Side-chain replacements in a minibinder against an Ig-like domain-containing protein

Target, from Euteleosteomorpha: MLCHALFLVPRHATTLHLGPSGSRAPRLTAGDSISPDQDQLTGTEGKSVTMKCNYQTDYTPRLYWYKHDSDLQALQFILWKRAKGSTDEHIPDKRYESRTTDTSTELIIRELTLADTALYYCAIDTQ

Starting 66-residue minibinder: QDLEAFAEAFRRAFIEAFASARLRNVRVQARLEPRDGFVYLRLLVEYERDGRPETMRLRFYAGPAQ

The predicted pose of the binder on its target:
Amino acid sequence: MLCHALFLVPRHATTLHLGPSGSRAPRLTAGDSISPDQDQLTGTEGKSVTMKCNYQTDYTPRLYWYKHDSDLQALQFILWKRAKGSTDEHIPDKRYESRTTDTSTELIIRELTLADTALYYCAIDTQ
Amino acid sequence: QDLEAFAEAFRRAFIEAFASARLRNVRVQARLEPRDGFVYLRLLVEYERDGRPETMRLRFYAGPAQ
């Protein structure tokens, strides 16, 4: 079981774990769903990165982002933001930002370091 | 897969992230949900907040189906 939104911040182009690469399969079902835009992302130390998940829902749920540090086997809550561009959000660490539209949620990480290399998961609060 | 380990990791993360909300009796169940060529991880989170039972249901993308 994995959500594959991988993020690499190489100091000298050090490649970290990459999940299966390729285009994202289209969403084909009704009901609440969420999936990452890309399996793999790379970034540059000191710069920002934006990762994105696409979702579909009939209401305005909270959209969550979590980080899985492979070295520690621990999950860490990053933020939630309500869908559809709502201002309702909870983002404790100001290095993170989030945007939502009718169909997507974004996690923005500013001032990247090697410690940001991890698996990132998006989730949708369903009924 | 190691669903119980993920559920326990999530339970710990949930308690840590929302400690100020005075959560009690946090329980997390995880299951895989294959559908339409994809697999999702469904989490059922049950807890008490201010003496009231509450439930949260999450769906995570877990990858393409085989």

The site was a mostly β-strand surface bearing target Tyr64, Tyr66, Leu75, Phe77 and Tyr121. The binder's first helix lay against target Leu75 and Phe77, while its third strand paired with the backbone of target Ile124 and Thr126. All structures and binding outcomes described here came from computational prediction rather than measurement.

Candidate 1 carried p.Arg42Asp in the binder's second strand, where arginine had hydrogen-bonded to target Thr126. Its predicted binding was stronger than that of the starting design, and it became the current lead. The binder shifted and Asp42 made no steady target contact, so the hydrogen bond appeared dispensable, although the contacts did not explain the gain.

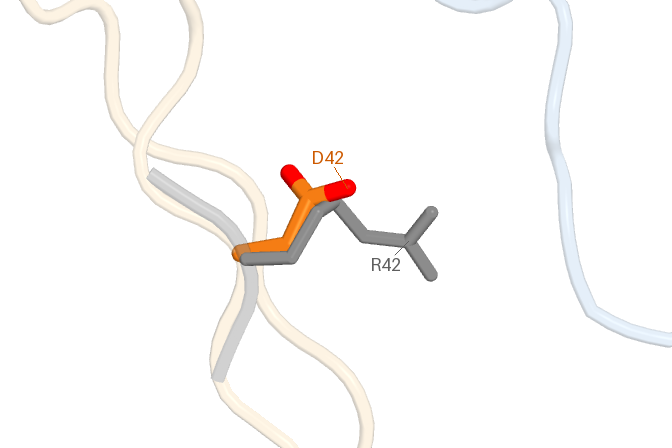
Replacement p.Arg42Asp, with the old binder overlaid on the new pose; close-ups show old side chains in gray, new ones in orange and target residues in blue, though none was near enough here. Dashes in these pictures mark polar contacts in a single prediction; some don't hold up in repeat predictions, and the text doesn't count them.

Candidate 2 combined p.Asp36Asn, in a loop that grazed target Leu18, with p.Gly63Asn, at a third-strand position that brushed target Pro10 and Arg11. It was probably a worse binder, as modelled, and was dropped. The pose moved, leaving Asn36 without a steady partner and Asn63 only just reaching Arg11. Position 63 may have needed glycine's small size or flexibility.

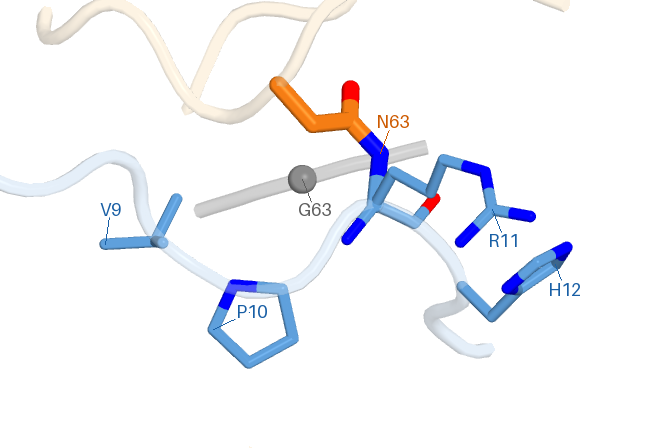
Replacement p.Gly63Asn beside target Val9, Pro10, Arg11 and His12.

Candidate 3 paired p.Asp36Asn with p.Tyr61Trp, whose third-strand tyrosine had rested on target Ile34, Ser35 and Pro36. Relative to the current lead, the predicted interaction was neither stronger nor weaker, and neither replacement was kept. In a shifted pose, Trp61 retained those partners and added target Leu2, while Asn36 met target Leu28. The result suggested room for either ring, and made p.Gly63Asn the likelier liability in candidate 2.

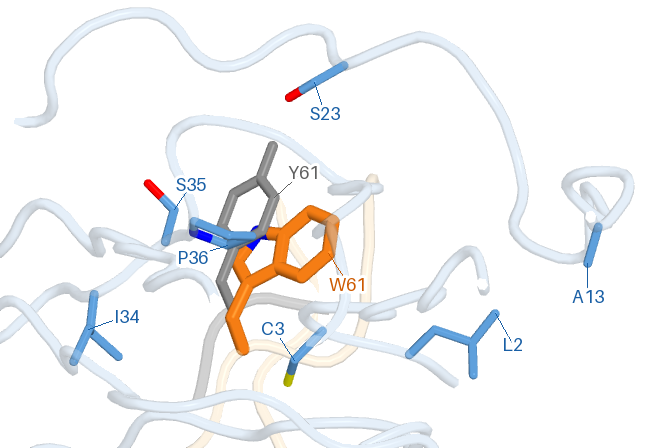
Replacement p.Tyr61Trp with target Leu2, Ile34, Ser35 and Pro36.

Candidate 4 carried p.Phe38Asn and p.Leu43Val in the second strand and p.Met56Leu in the third. Phe38 had skimmed target Thr14 and Leu16, Leu43 had no steady partner, and Met56 had only grazed target Tyr64. Computed binding was stronger, and this became the current lead. Asn38 and Val43 made no steady target contact, but Leu56 settled against Tyr64. The shifted pose also brought binder Leu32 onto target Ala13 and binder Arg35 onto target Ala30. Better hydrophobic packing plausibly helped, though no single replacement could be credited.

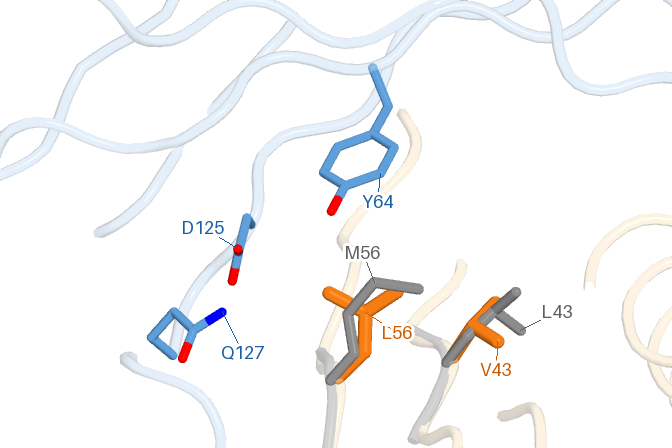
Replacements p.Met56Leu and p.Leu43Val near target Tyr64, Asp125 and Gln127, with the old binder overlaid on the new pose.

Candidate 5 joined p.Arg35Tyr with p.Arg59Met. Arg35, in the first strand, had lain against target Ala30; Arg59, in the third, had hydrogen-bonded to the backbone of target Asp32 and paired with Ile124. The model indicated a probably worse binder, which was discarded. Tyr35 bonded to the backbone of target Gly31, while Met59 kept the strand pairing but lost the bond to Asp32. Removing positive charge near this acidic loop may have been costly.

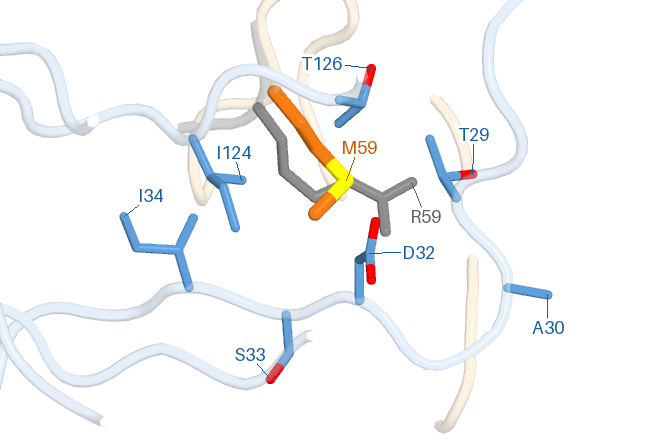
Replacement p.Arg59Met among target Thr29, Asp32, Ser33 and Ile124.

Candidate 6 carried p.Arg57Leu, at a third-strand residue that had leaned on target Leu28 and paired with the backbone of Thr126. It made the predicted interaction far weaker and was not kept. Leu57 preserved the pairing and packed against Thr126, but no longer met Leu28, and binder Leu32 left target Ala13 as the pose moved. Arginine's length or charge therefore seemed to matter beyond the backbone bond.

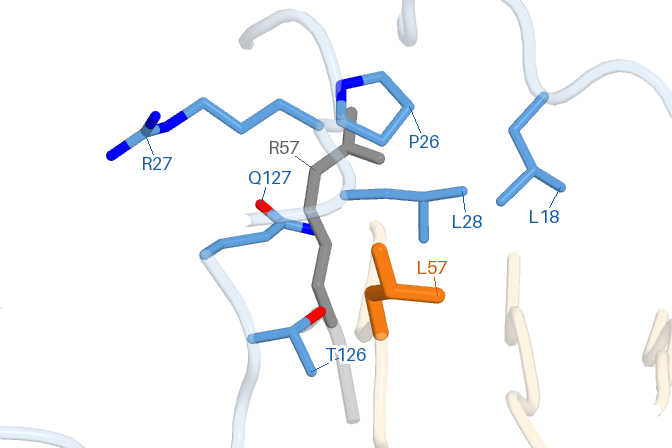
Replacement p.Arg57Leu near target Leu28, Thr126 and Gln127.

Candidate 7 introduced p.Ala62Val in the third strand, where alanine had lightly touched target Leu8, Val9 and Pro10. Predicted binding was weaker than for the current lead, which stood. Val62 pressed on Pro10 and the helix contacts rearranged, with binder Phe10 moving from target Tyr66 to Tyr121 and binder Ala17 leaving Phe77. The branched side chain may have nudged the binder out of position.

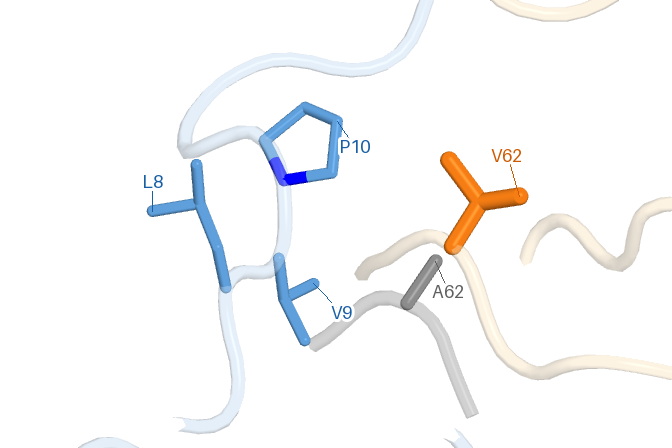
Replacement p.Ala62Val against target Leu8, Val9 and Pro10.

Candidate 8 combined p.Ala13Gln, at a helix position resting on target Leu75, with p.Arg59Lys, at the arginine bonded to target Asp32. The change was probably neutral, according to the prediction, and was not adopted. Gln13 moved to target Gln76. Lys59 kept the strand pairing and lay against Asp32, whose backbone now bonded to binder Arg35. This handover, with the positive charge retained, may have compensated.

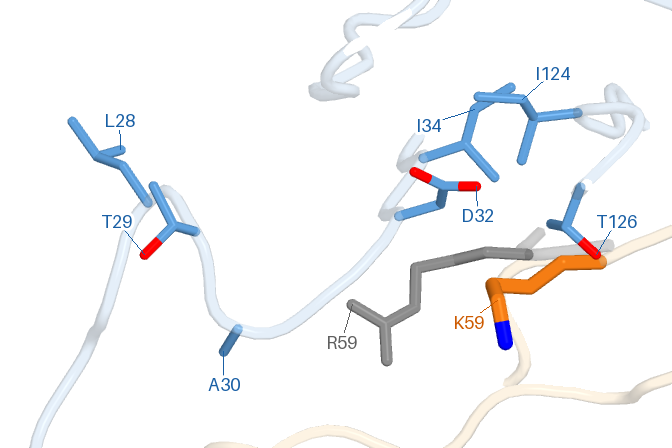
Replacement p.Arg59Lys with target Asp32, Ile124 and Thr126.

Candidate 9 carried p.Arg35Lys and p.Leu58Ala. Arg35 had contacted target Ala30, and Leu58, in the third strand, had nestled among target Tyr64, Ala123 and Asp125. The pair made the modelled interaction far weaker and was rejected. No reliable pose emerged, so new contacts could not be assigned. Shortening Leu58 may have left a central cavity, although Lys35 could also have contributed.

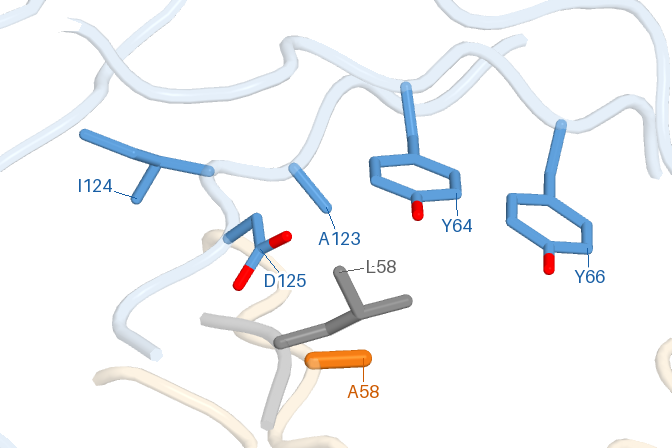
Replacement p.Leu58Ala, overlaid on the earlier design's pose, near target Tyr64, Tyr66, Ala123 and Asp125.

Candidate 10 paired p.Ala17Val, at a helix residue touching target Phe77, with p.Leu32Val, at a first-strand residue touching target Pro10 and Ala13. Against the current lead, computed binding was far weaker, and both were dropped. Neither valine held a steady target contact, and binder Phe18 also left Phe77. Valine's poor fit to helices or its shorter reach at position 32 could have been responsible.

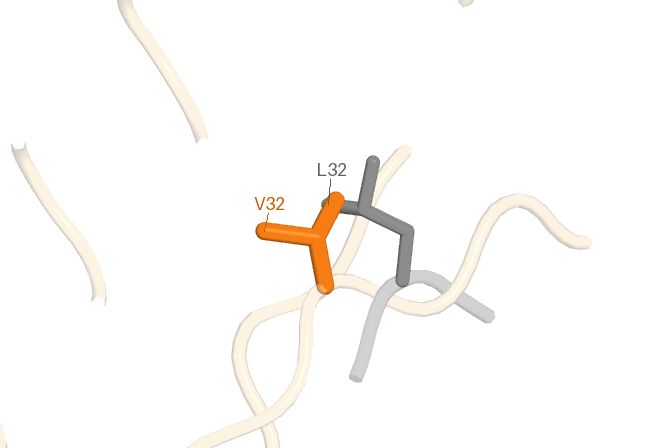
Replacement p.Leu32Val, with the old binder overlaid on the new pose and no target residue near enough to draw.

Candidate 11 combined p.Ala17Tyr and p.Leu56Lys, replacing residues that had rested on target Phe77 and Tyr64, respectively. It was predicted to be probably a worse binder and was set aside. Tyr17 contacted target Phe77, Trp80 and His90 and hydrogen-bonded to Trp80, but Lys56 gave up Tyr64 and sat near target Arg62. Charge repulsion, along with contacts lost by binder Phe18, Leu32 and Arg35, may have outweighed the tyrosine's additions.

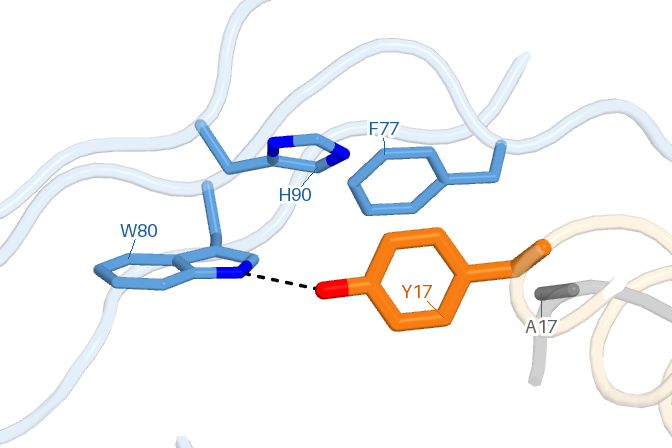
Replacement p.Ala17Tyr with target Phe77, Trp80 and His90.

Candidate 12 carried p.Leu58Ser alone, at the leucine seated among target Tyr64, Ala123 and Asp125. It made the expected interaction far weaker, and the current lead remained. Ser58 made only glancing contacts, and in the altered pose binder Leu56 lost target Tyr64 and binder Phe60 lost Cys122. A small polar group apparently could not fill this hydrophobic space, consistent with candidate 9.

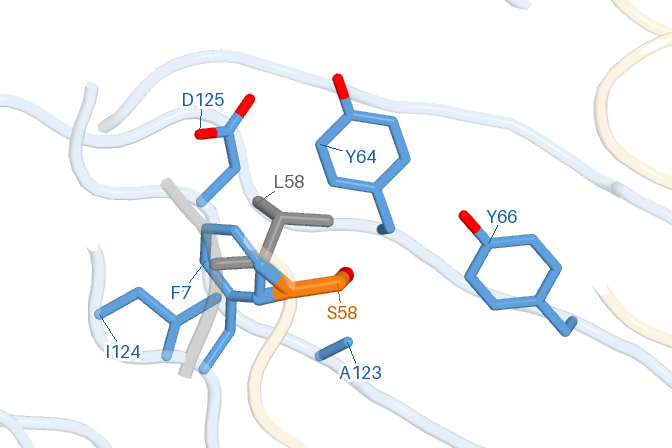
Replacement p.Leu58Ser near target Tyr64, Tyr66, Ala123 and Asp125.

Candidate 13 carried p.Ala9Lys and p.Ala17Leu in the first helix, where Ala9 had brushed target Leu75 and Ala17 had met Phe77. Predicted binding was stronger, making this the current lead. Lys9 had no steady partner, whereas Leu17 packed against target Tyr66 and Leu75. Binder Phe6 and Phe10 left Leu75 for Tyr121, with Phe10 also trading Tyr66 for His68. Leucine, hydrophobic and well suited to helices, may have seated the helix better, although it was not tested alone.

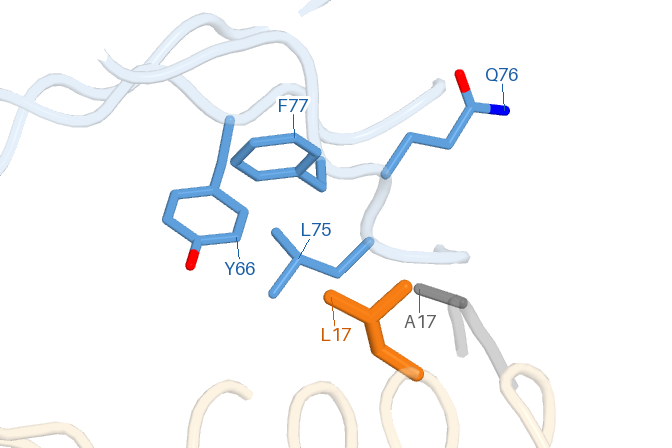
Replacement p.Ala17Leu beside target Tyr66, Leu75 and Phe77, with the old binder overlaid on the new pose.

Candidate 14 introduced p.Ala13Asn where the helix lay on target Leu75. As modelled, it was probably a far worse binder, and it was discarded. Asn13 still touched Leu75, but the pose moved and binder Phe10 lost target His68. Asparagine's low helix propensity and polarity near the backbone may have mattered, since the longer glutamine had been tolerated in the different setting of candidate 8.

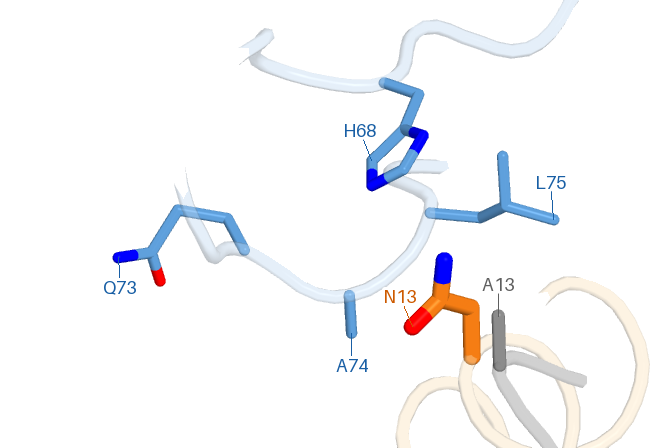
Replacement p.Ala13Asn near target His68, Gln73, Ala74 and Leu75.

Candidate 15 carried p.Leu3Ala, near the start of the helix, where leucine had no steady target contact. It left the predicted interaction about the same and was not retained. In a shifted pose, Ala3 met target His12 and binder Arg35 reached target Gly31, contacts that were presumably too peripheral to matter.

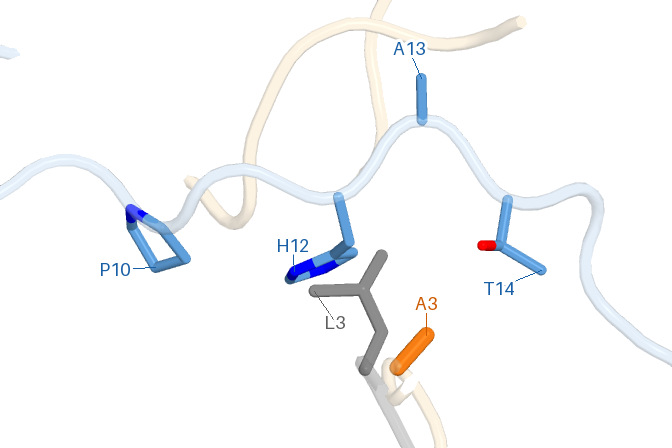
Replacement p.Leu3Ala near target Pro10, His12, Ala13 and Thr14.

Candidate 16 combined p.Leu58Trp and p.Phe60Trp in the third strand. Leu58 had contacted target Tyr64, Tyr66 and Ala123, and Phe60 had covered target Tyr66 and Tyr121 through Ala123. Computed binding was far weaker than for the current lead, and the pair was rejected. The complex could not be modelled reliably; the bulky indole rings probably overfilled the space, though either might have sufficed.

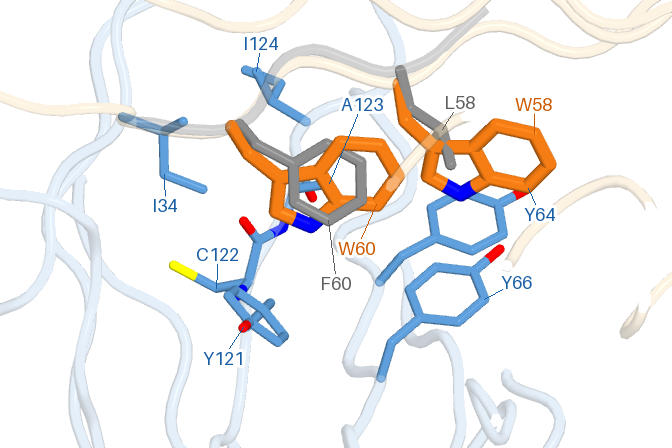
Replacements p.Leu58Trp and p.Phe60Trp, overlaid on the earlier design's pose, among target Tyr64, Tyr66, Tyr121 and Ala123.

The best design overall was candidate 13, carrying p.Ala9Lys, p.Ala17Leu, p.Phe38Asn, p.Arg42Asp, p.Leu43Val and p.Met56Leu. It was predicted to bind far better than the starting design, with a confidently modelled interface.

Final sequence: QDLEAFAEKFRRAFIELFASARLRNVRVQARLEPRDGNVYLDVLVEYERDGRPETLRLRFYAGPAQ

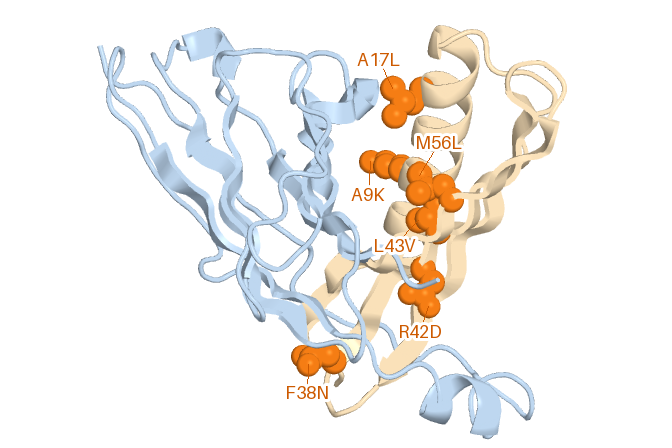
The final complex, with the target in pale blue, the binder in pale orange and side chains that differ from the start as orange spheres.

The predictions favored a binder strand paired with target Ile124 and Thr126, presenting Leu56, Leu58 and Phe60 to the surface around target Tyr64, Tyr66 and Ala123. They also favored arginine at binder position 57, positive residues at 35 and 59 near the target's Asp32 loop, and an aromatic ring at 61 over target Pro36. In the preferred helix, Phe6 and Phe10 lay on target Tyr121, while Ala13, Phe14 and Leu17 surrounded target Leu75. The clearest replacements to avoid were serine at binder position 58, leucine at 57, asparagine at 13 and, less severely, valine at 62. Combined replacements also argued, less directly, against paired tryptophans at 58 and 60, valines at 17 and 32, asparagine at 63 and positive charge at 56.